Redesigning a nanobody against a WGR domain-containing protein

The target is a WGR domain-containing protein from Sirenicapillariaceae: MNATITTIRKVTLNFFDPSCNSNKVWIGTVTSDGKFIAEWGRVLEGSHRQSKTKQFPSISQAENELDKKIAEKLGLWLSIHRNR

The starting nanobody, numbered sequentially along its chain, is: QVQLQESGGGLVQAGGSLRLSCAASGTSASKLNVGWYRQAPGKERELVAGISSRGILAYADSVKSRFTISRDNAKNTVYLQMNSLKPEDTAVYYCAARLRGSRGPNYWGQGTQVTVSS

Co-folded model of the target and the binder:
Amino acid sequence: MNATITTIRKVTLNFFDPSCNSNKVWIGTVTSDGKFIAEWGRVLEGSHRQSKTKQFPSISQAENELDKKIAEKLGLWLSIHRNR
Amino acid sequence: QVQLQESGGGLVQAGGSLRLSCAASGTSASKLNVGWYRQAPGKERELVAGISSRGILAYADSVKSRFTISRDNAKNTVYLQMNSLKPEDTAVYYCAARLRGSRGPNYWGQGTQVTVSS
Repeated sequence: MNATITTIRKVTLNFFDPSCNSNKVWIGTVTSDGKFIAEWGRVLEGSHRQSKTKQFPSISQAENELDKKIAEKLGLWLSIHRNR
Repeated sequence: QVQLQESGGGLVQAGGSLRLSCAASGTSASKLNVGWYRQAPGKERELVAGISSRGILAYADSVKSRFTISRDNAKNTVYLQMNSLKPEDTAVYYCAARLRGSRGPNYWGQGTQVTVSS
């Protein structure tokens, strides 16, 4: 019986630029085998998504990459000391 | 120096609506990337919605179509309109902002509690 790879965390962000009526999606996924998977593309053209996968030594490190990418997409820093 | 003040939280029944406000001072809100985050007990803080200084909108999939983020530059305020609220939306909601292009940390508000009863 093979171990099942499961999704530990998945974040889907929907981006809308009203100036040109653009609608895009970005999806970040962390899996139980320590992968971070990014997928992105236009929503209206959703059959053609791009993706990139990075392997990490641990789930924790893959989750850190997910948080970093989310912050980059929004132009915000992840604060580790501000509201703890 | 930028300061953020949140308001608009409270107790609401499922299916109801609330509007959160994030009033900025110390700079024009049009120069800020602003995000709403939430944190429920025992969970990590998560992004809910964002608006960039250039007007790009972002939504977590769990709130898409139910929540709307907007900015009123004349009032220097960013709003989160929350409709069709569910018990799982219960959390402390935080406003966060950063000057466009800045390498410094985010500014954070103190948080406002939203409680959705079933």

All structures and binding effects described here are computed, not measured.

The first mutant, I56V+N106P, is predicted to boost binding. In the binder's CDR2 loop, the smaller Val56 still rests against target Asp17. In CDR3, Pro106 gives up asparagine's hydrogen bond to the backbone of target Trp77 and only grazes Leu76 and Trp77, while framework Leu47 gains contact with target Ile70. Proline may stiffen the loop, but neither change can be credited alone. Both carry forward in the current lead.

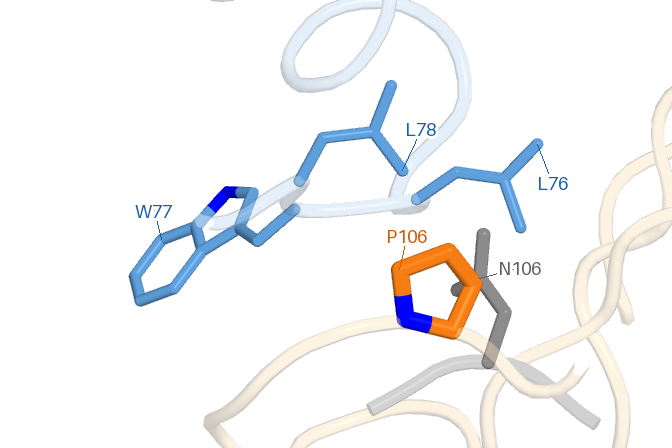
N106P beside target Leu76, Trp77 and Leu78, with the old side chain gray, the new one orange and target residues blue. Throughout, dashed lines are the polar contacts of just the one model drawn; the description keeps to bonds found in a majority of the models.

R98M, in CDR3, is predicted to diminish binding. Methionine keeps arginine's packing against target Leu76 and Trp77 but cannot donate its hydrogen bond to the Gly75 backbone, which may account for the loss. Arg98 stays.

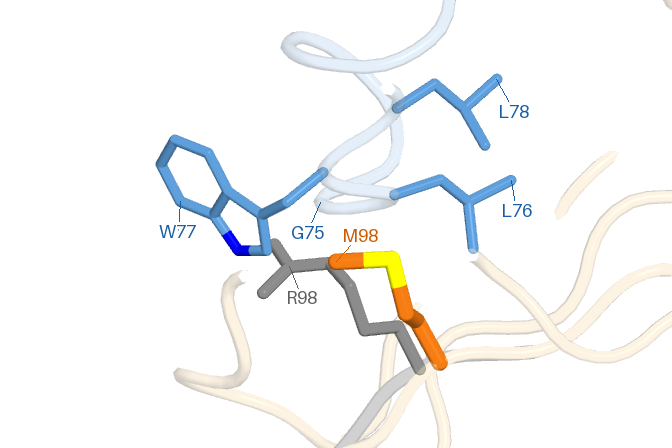
R98M with target Gly75, Leu76, Trp77 and Leu78.

With V56R, predicted binding diminishes sharply. Valine lies against target Asp17, so arginine might seem to offer a salt bridge, yet the mutant has no reliable bound arrangement. The long side chain may simply not fit, and valine is kept.

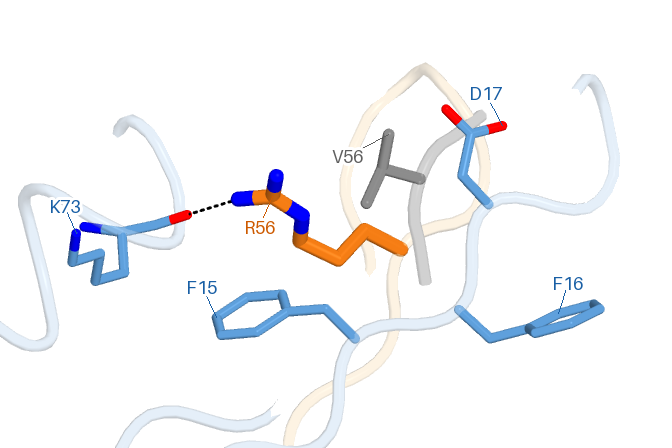
V56R near target Phe15, Phe16, Asp17 and Lys73.

P106L is expected to diminish binding greatly. Leucine packs against target Leu76, Trp77 and Leu78, where proline makes little contact, and binder Leu57 gains packing on target Phe16. These added contacts do not explain the result; perhaps proline's restraint on the backbone matters more. Pro106 remains.

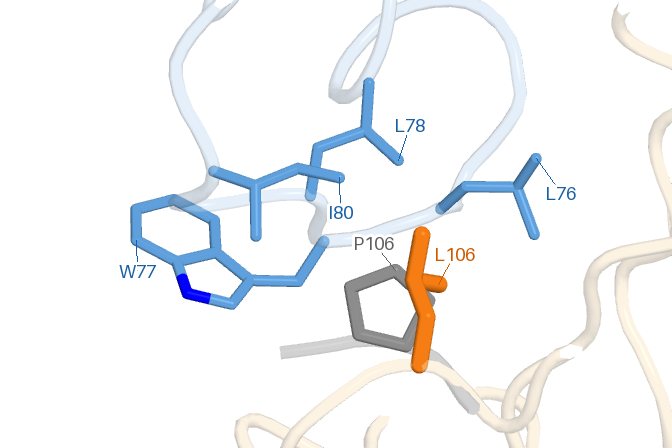
P106L alongside target Leu76, Trp77, Leu78 and Ile80.

For L57Y+G104R, the prediction is much diminished binding, and the pair is dropped. Binder Leu57 shares a backbone hydrogen bond with target Phe16, whereas Tyr57 only brushes target Leu13 and Asn14. In CDR3, Gly104 skims target Trp77, but Arg104 finds no stable partner. The whole nanobody shifts, its Val56 moving from target Asp17 to Phe15 and its Ala58 from Phe15 to Leu13. Either change could be responsible.

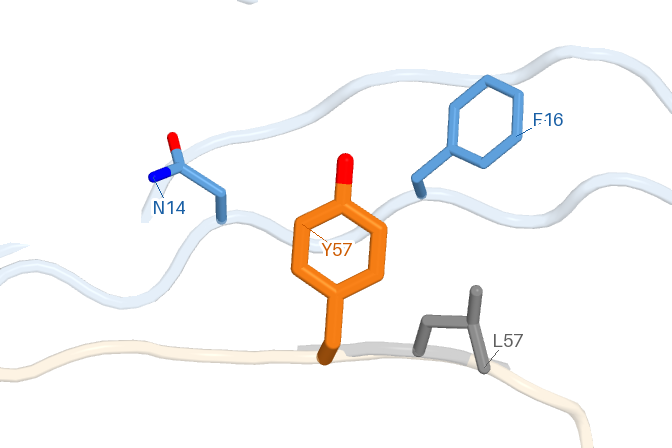
L57Y with target Asn14 and Phe16.

In CDR1, N33S is predicted to diminish binding. Asparagine touches target Gly75 and hydrogen-bonds to its backbone, while serine bonds to the backbone of Leu74 instead. The relocated polar contact may suit this spot less well, and the current lead stands.

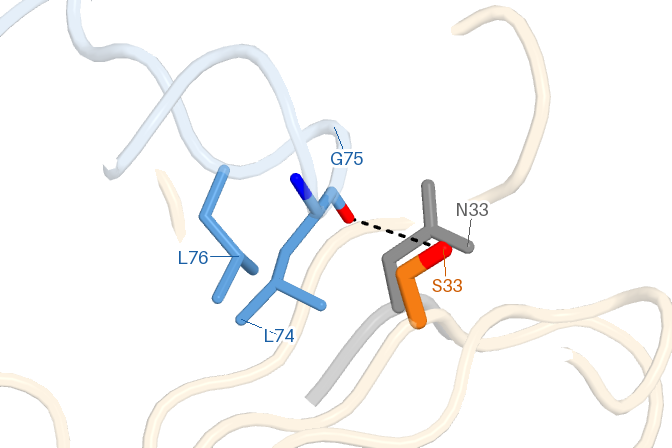
N33S beside target Leu74, Gly75 and Leu76.

Modelled binding diminishes steeply with L57T, which is set aside. The backbone bond from binder Leu57 to target Phe16 gives way to an uncertain placement of the nanobody. Threonine could in principle make the same bond, so leucine's longer, nonpolar side chain probably helps seat this segment.

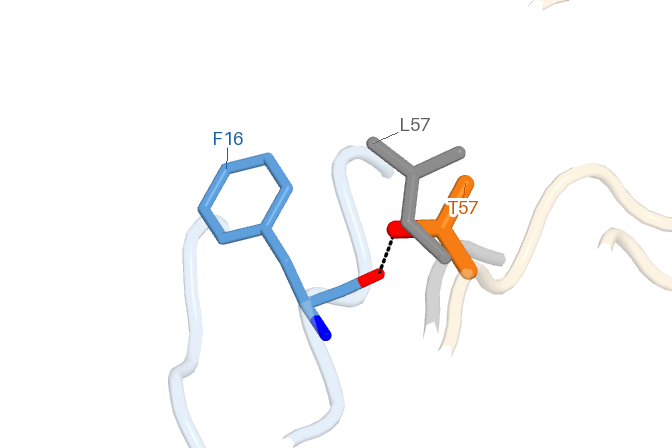
L57T next to target Phe16.

L57T+P105I is predicted to diminish binding severely. In the current lead, Leu57 pairs with target Phe16 and Pro105 lightly touches target Trp77, but the mutant cannot be placed with confidence and is discarded. Since L57T alone does similar harm, this shows only that P105I fails to rescue it.

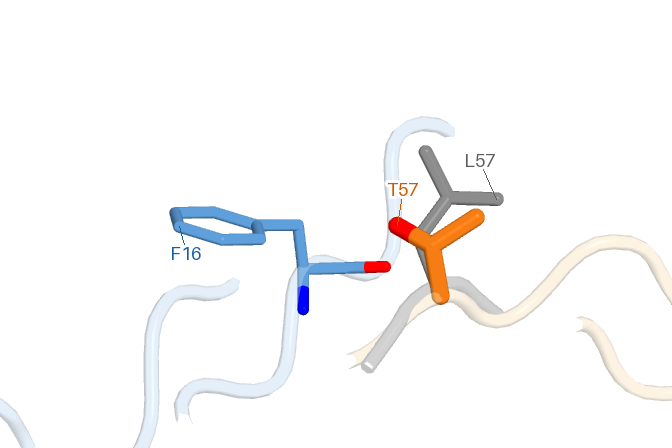
L57T near target Phe16, with the mutant laid onto the earlier design's pose.

Next, G35N+V56K greatly diminishes predicted binding. Gly35 in CDR1 sits at the edge of target Leu76, and binder Val56 meets target Asp17; with both enlarged, no dependable complex emerges. Lysine echoes the earlier arginine at position 56, although Asn35 may share the blame. Neither is kept.

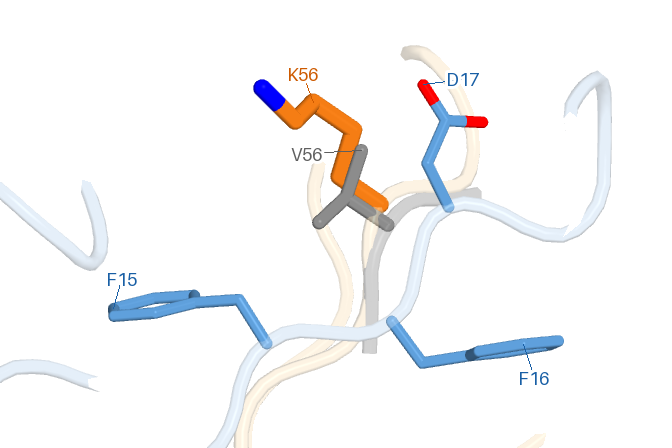
V56K with target Phe15, Phe16 and Asp17.

R98W is expected to diminish binding by a wide margin. The new ring keeps contact with target Leu76 but loses both the Trp77 packing and the Gly75 hydrogen bond. A rigid ring seems to follow this surface less well than flexible arginine or methionine, and Arg98 is retained.

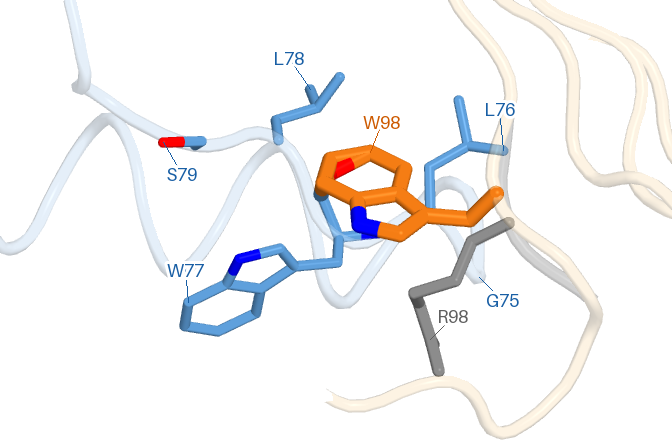
R98W among target Gly75, Leu76, Trp77, Leu78 and Ser79.

The CDR2 pair G50V+L57E leaves computed binding far diminished and is not adopted. Binder Gly50 lies just within reach of target Leu74, and Leu57 pairs with target Phe16, but the mutant has no trustworthy binding mode. Crowding at position 50 and a charge beside the phenylalanine ring are both plausible causes.

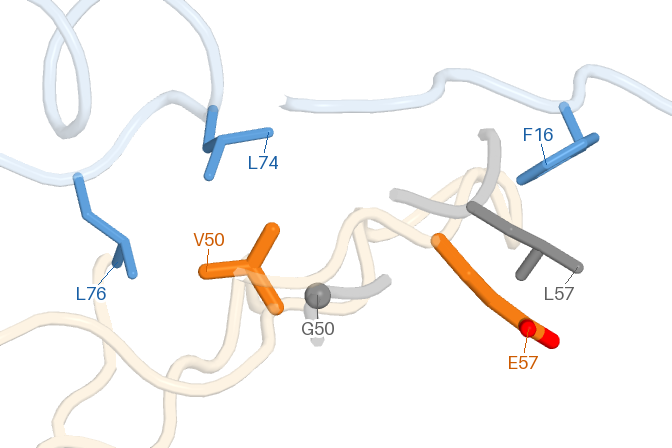
G50V+L57E with target Phe16, Leu74 and Leu76.

G55S, also in CDR2, is predicted to diminish binding. Both residues make only glancing contact with target Phe16 and Pro18, so the contacts offer no explanation. Glycine, which stays, may allow a backbone turn that is harder for serine.

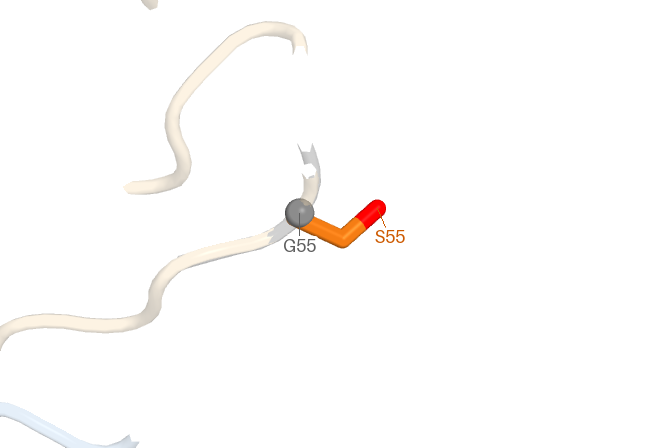
G55S, with no target residue close enough to be drawn.

R103I leaves predicted binding about the same. Neither side chain at this CDR3 position holds a lasting contact with the target, which fits the indifference to losing a charge. The current lead keeps Arg103.

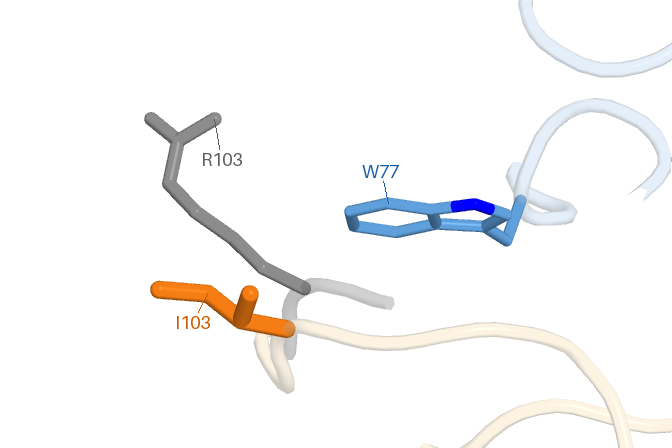
R103I and target Trp77.

With R98E, binding is predicted to diminish drastically. Arginine's contacts with target Gly75, Leu76 and Trp77 give way to a poorly defined complex. Glutamate is shorter, reverses the charge and cannot donate a hydrogen bond to a backbone carbonyl, so it probably suits this nonpolar patch badly. It is left out.

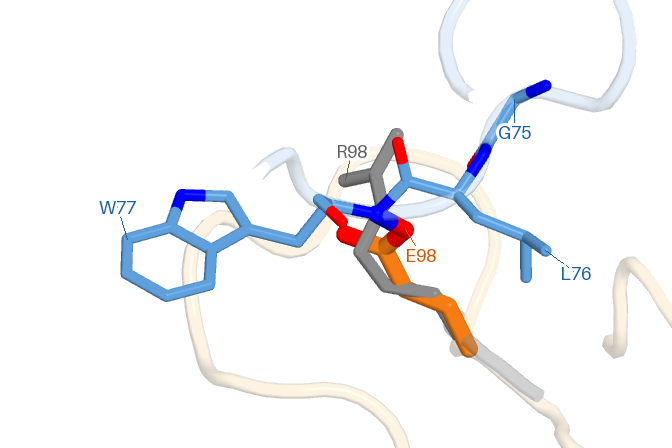
R98E near target Gly75, Leu76 and Trp77.

A97W, in CDR3, is predicted to boost binding and joins the current lead. Tryptophan, like alanine, hardly reaches target Leu76, and the gains appear elsewhere. Binder Asn33 and Pro106 now pack against that leucine, and binder Gly104 forms a backbone hydrogen bond with target Leu78. The large ring may act by reshaping the loop. Binder Arg98 loses its bond to target Gly75, so that bond is dispensable in this setting.

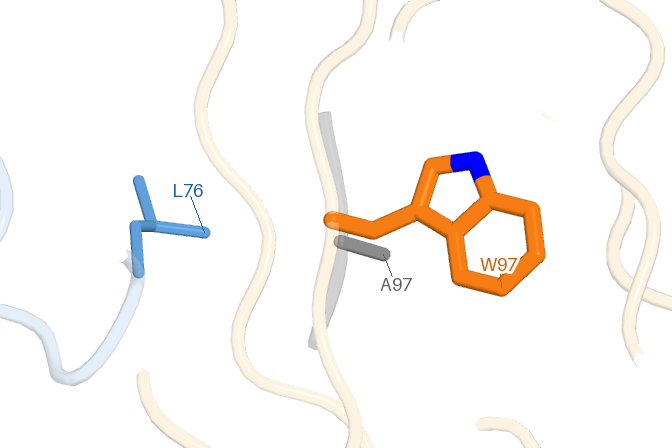
A97W beside target Leu76.

N33A boosts modelled binding and is carried forward. Alanine gives up the hydrogen bond to target Gly75 and the contact with Leu74, but still nestles against Gly75 and Leu76. Binder Ser52 gains packing on target Leu74, as does binder Leu57 on target Phe16. A small nonpolar group may let the surfaces settle together where serine's hydroxyl does not, though serine was tried without Trp97.

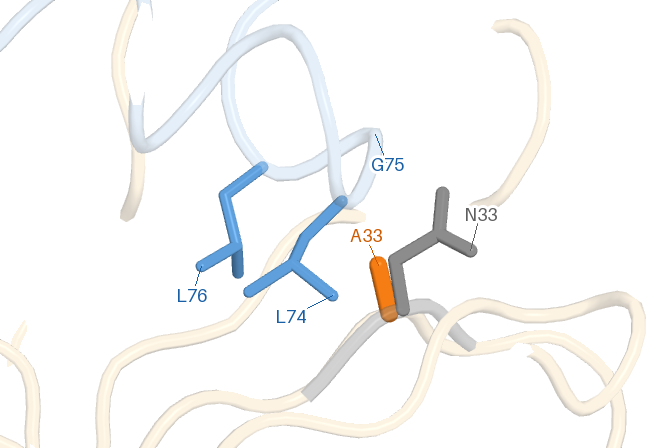
N33A with target Leu74, Gly75 and Leu76.

Predicted binding is essentially unchanged by G101T. Glycine at this CDR3 position only skims target Leu78, and threonine has no consistent partner, so little seems to be at stake. Gly101 remains.

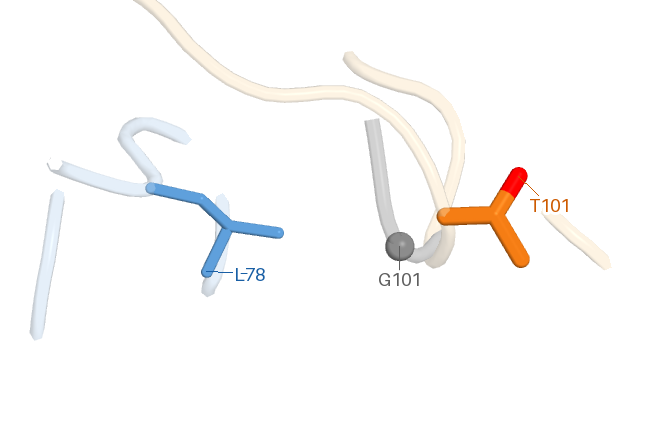
G101T near target Leu78.

G104I is predicted to diminish binding strongly and is rejected. The backbone bond to target Leu78 disappears, binder Arg103 loses its packing on that residue, and binder Ser52 and Ala58 part from target Leu74. The bond from binder Arg98 to target Gly75 returns without compensating. A branched side chain probably prevents the loop shape that glycine allows.

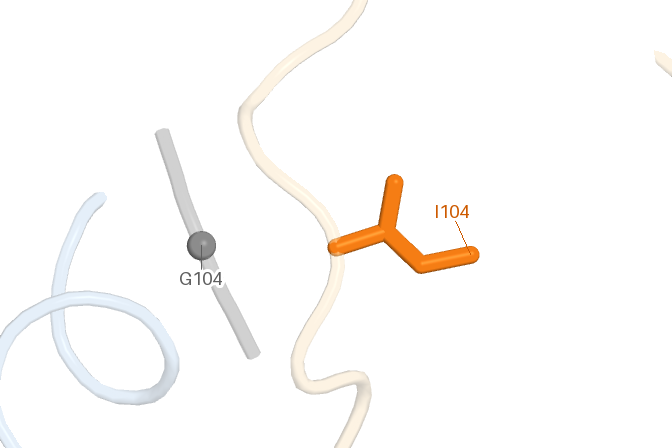
G104I, with the old binder laid onto the new pose and no target residue close enough to be drawn.

The best design overall carries N33A+I56V+A97W+N106P. Together these changes are predicted to boost binding greatly over the start, with a confidently modelled interface. Its sequence is: QVQLQESGGGLVQAGGSLRLSCAASGTSASKLAVGWYRQAPGKERELVAGISSRGVLAYADSVKSRFTISRDNAKNTVYLQMNSLKPEDTAVYYCAWRLRGSRGPPYWGQGTQVTVSS

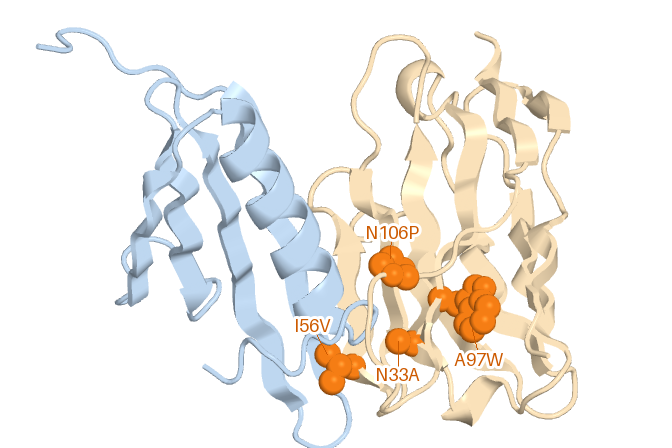
The whole final complex, with the target pale blue, the binder pale orange and the side chains that differ from the start as orange spheres.

The predictions favor a binder that engages two stretches of this target. Along the first, binder Leu57, Tyr59 and Asp61 pair backbone to backbone with target Phe16, Asn14 and Thr12, while binder Asp61 and Lys64 add hydrogen bonds to target Asn14. The preferred binder residues here are leucine at 57, a compact nonpolar side chain at 56 and glycine at 55.

The second stretch, target Leu74 to Ile80, is largely hydrophobic. Binder Leu47, Ser52 and Ala58 cover target Leu74; binder Ala33, Tyr37, Arg98 and Pro106 surround target Leu76; and binder Pro105 and Pro106 meet target Trp77. Here the predictions favor alanine at 33, tryptophan at 97, arginine at 98, proline at 106 and a glycine at 104 whose backbone bonds to target Leu78. They disfavor long positive side chains at 56, replacement of Leu57 or Arg98, and bulk at 104. Extra contacts alone are a poor guide, since a change can add packing and diminish predicted binding, or remove a hydrogen bond and boost it.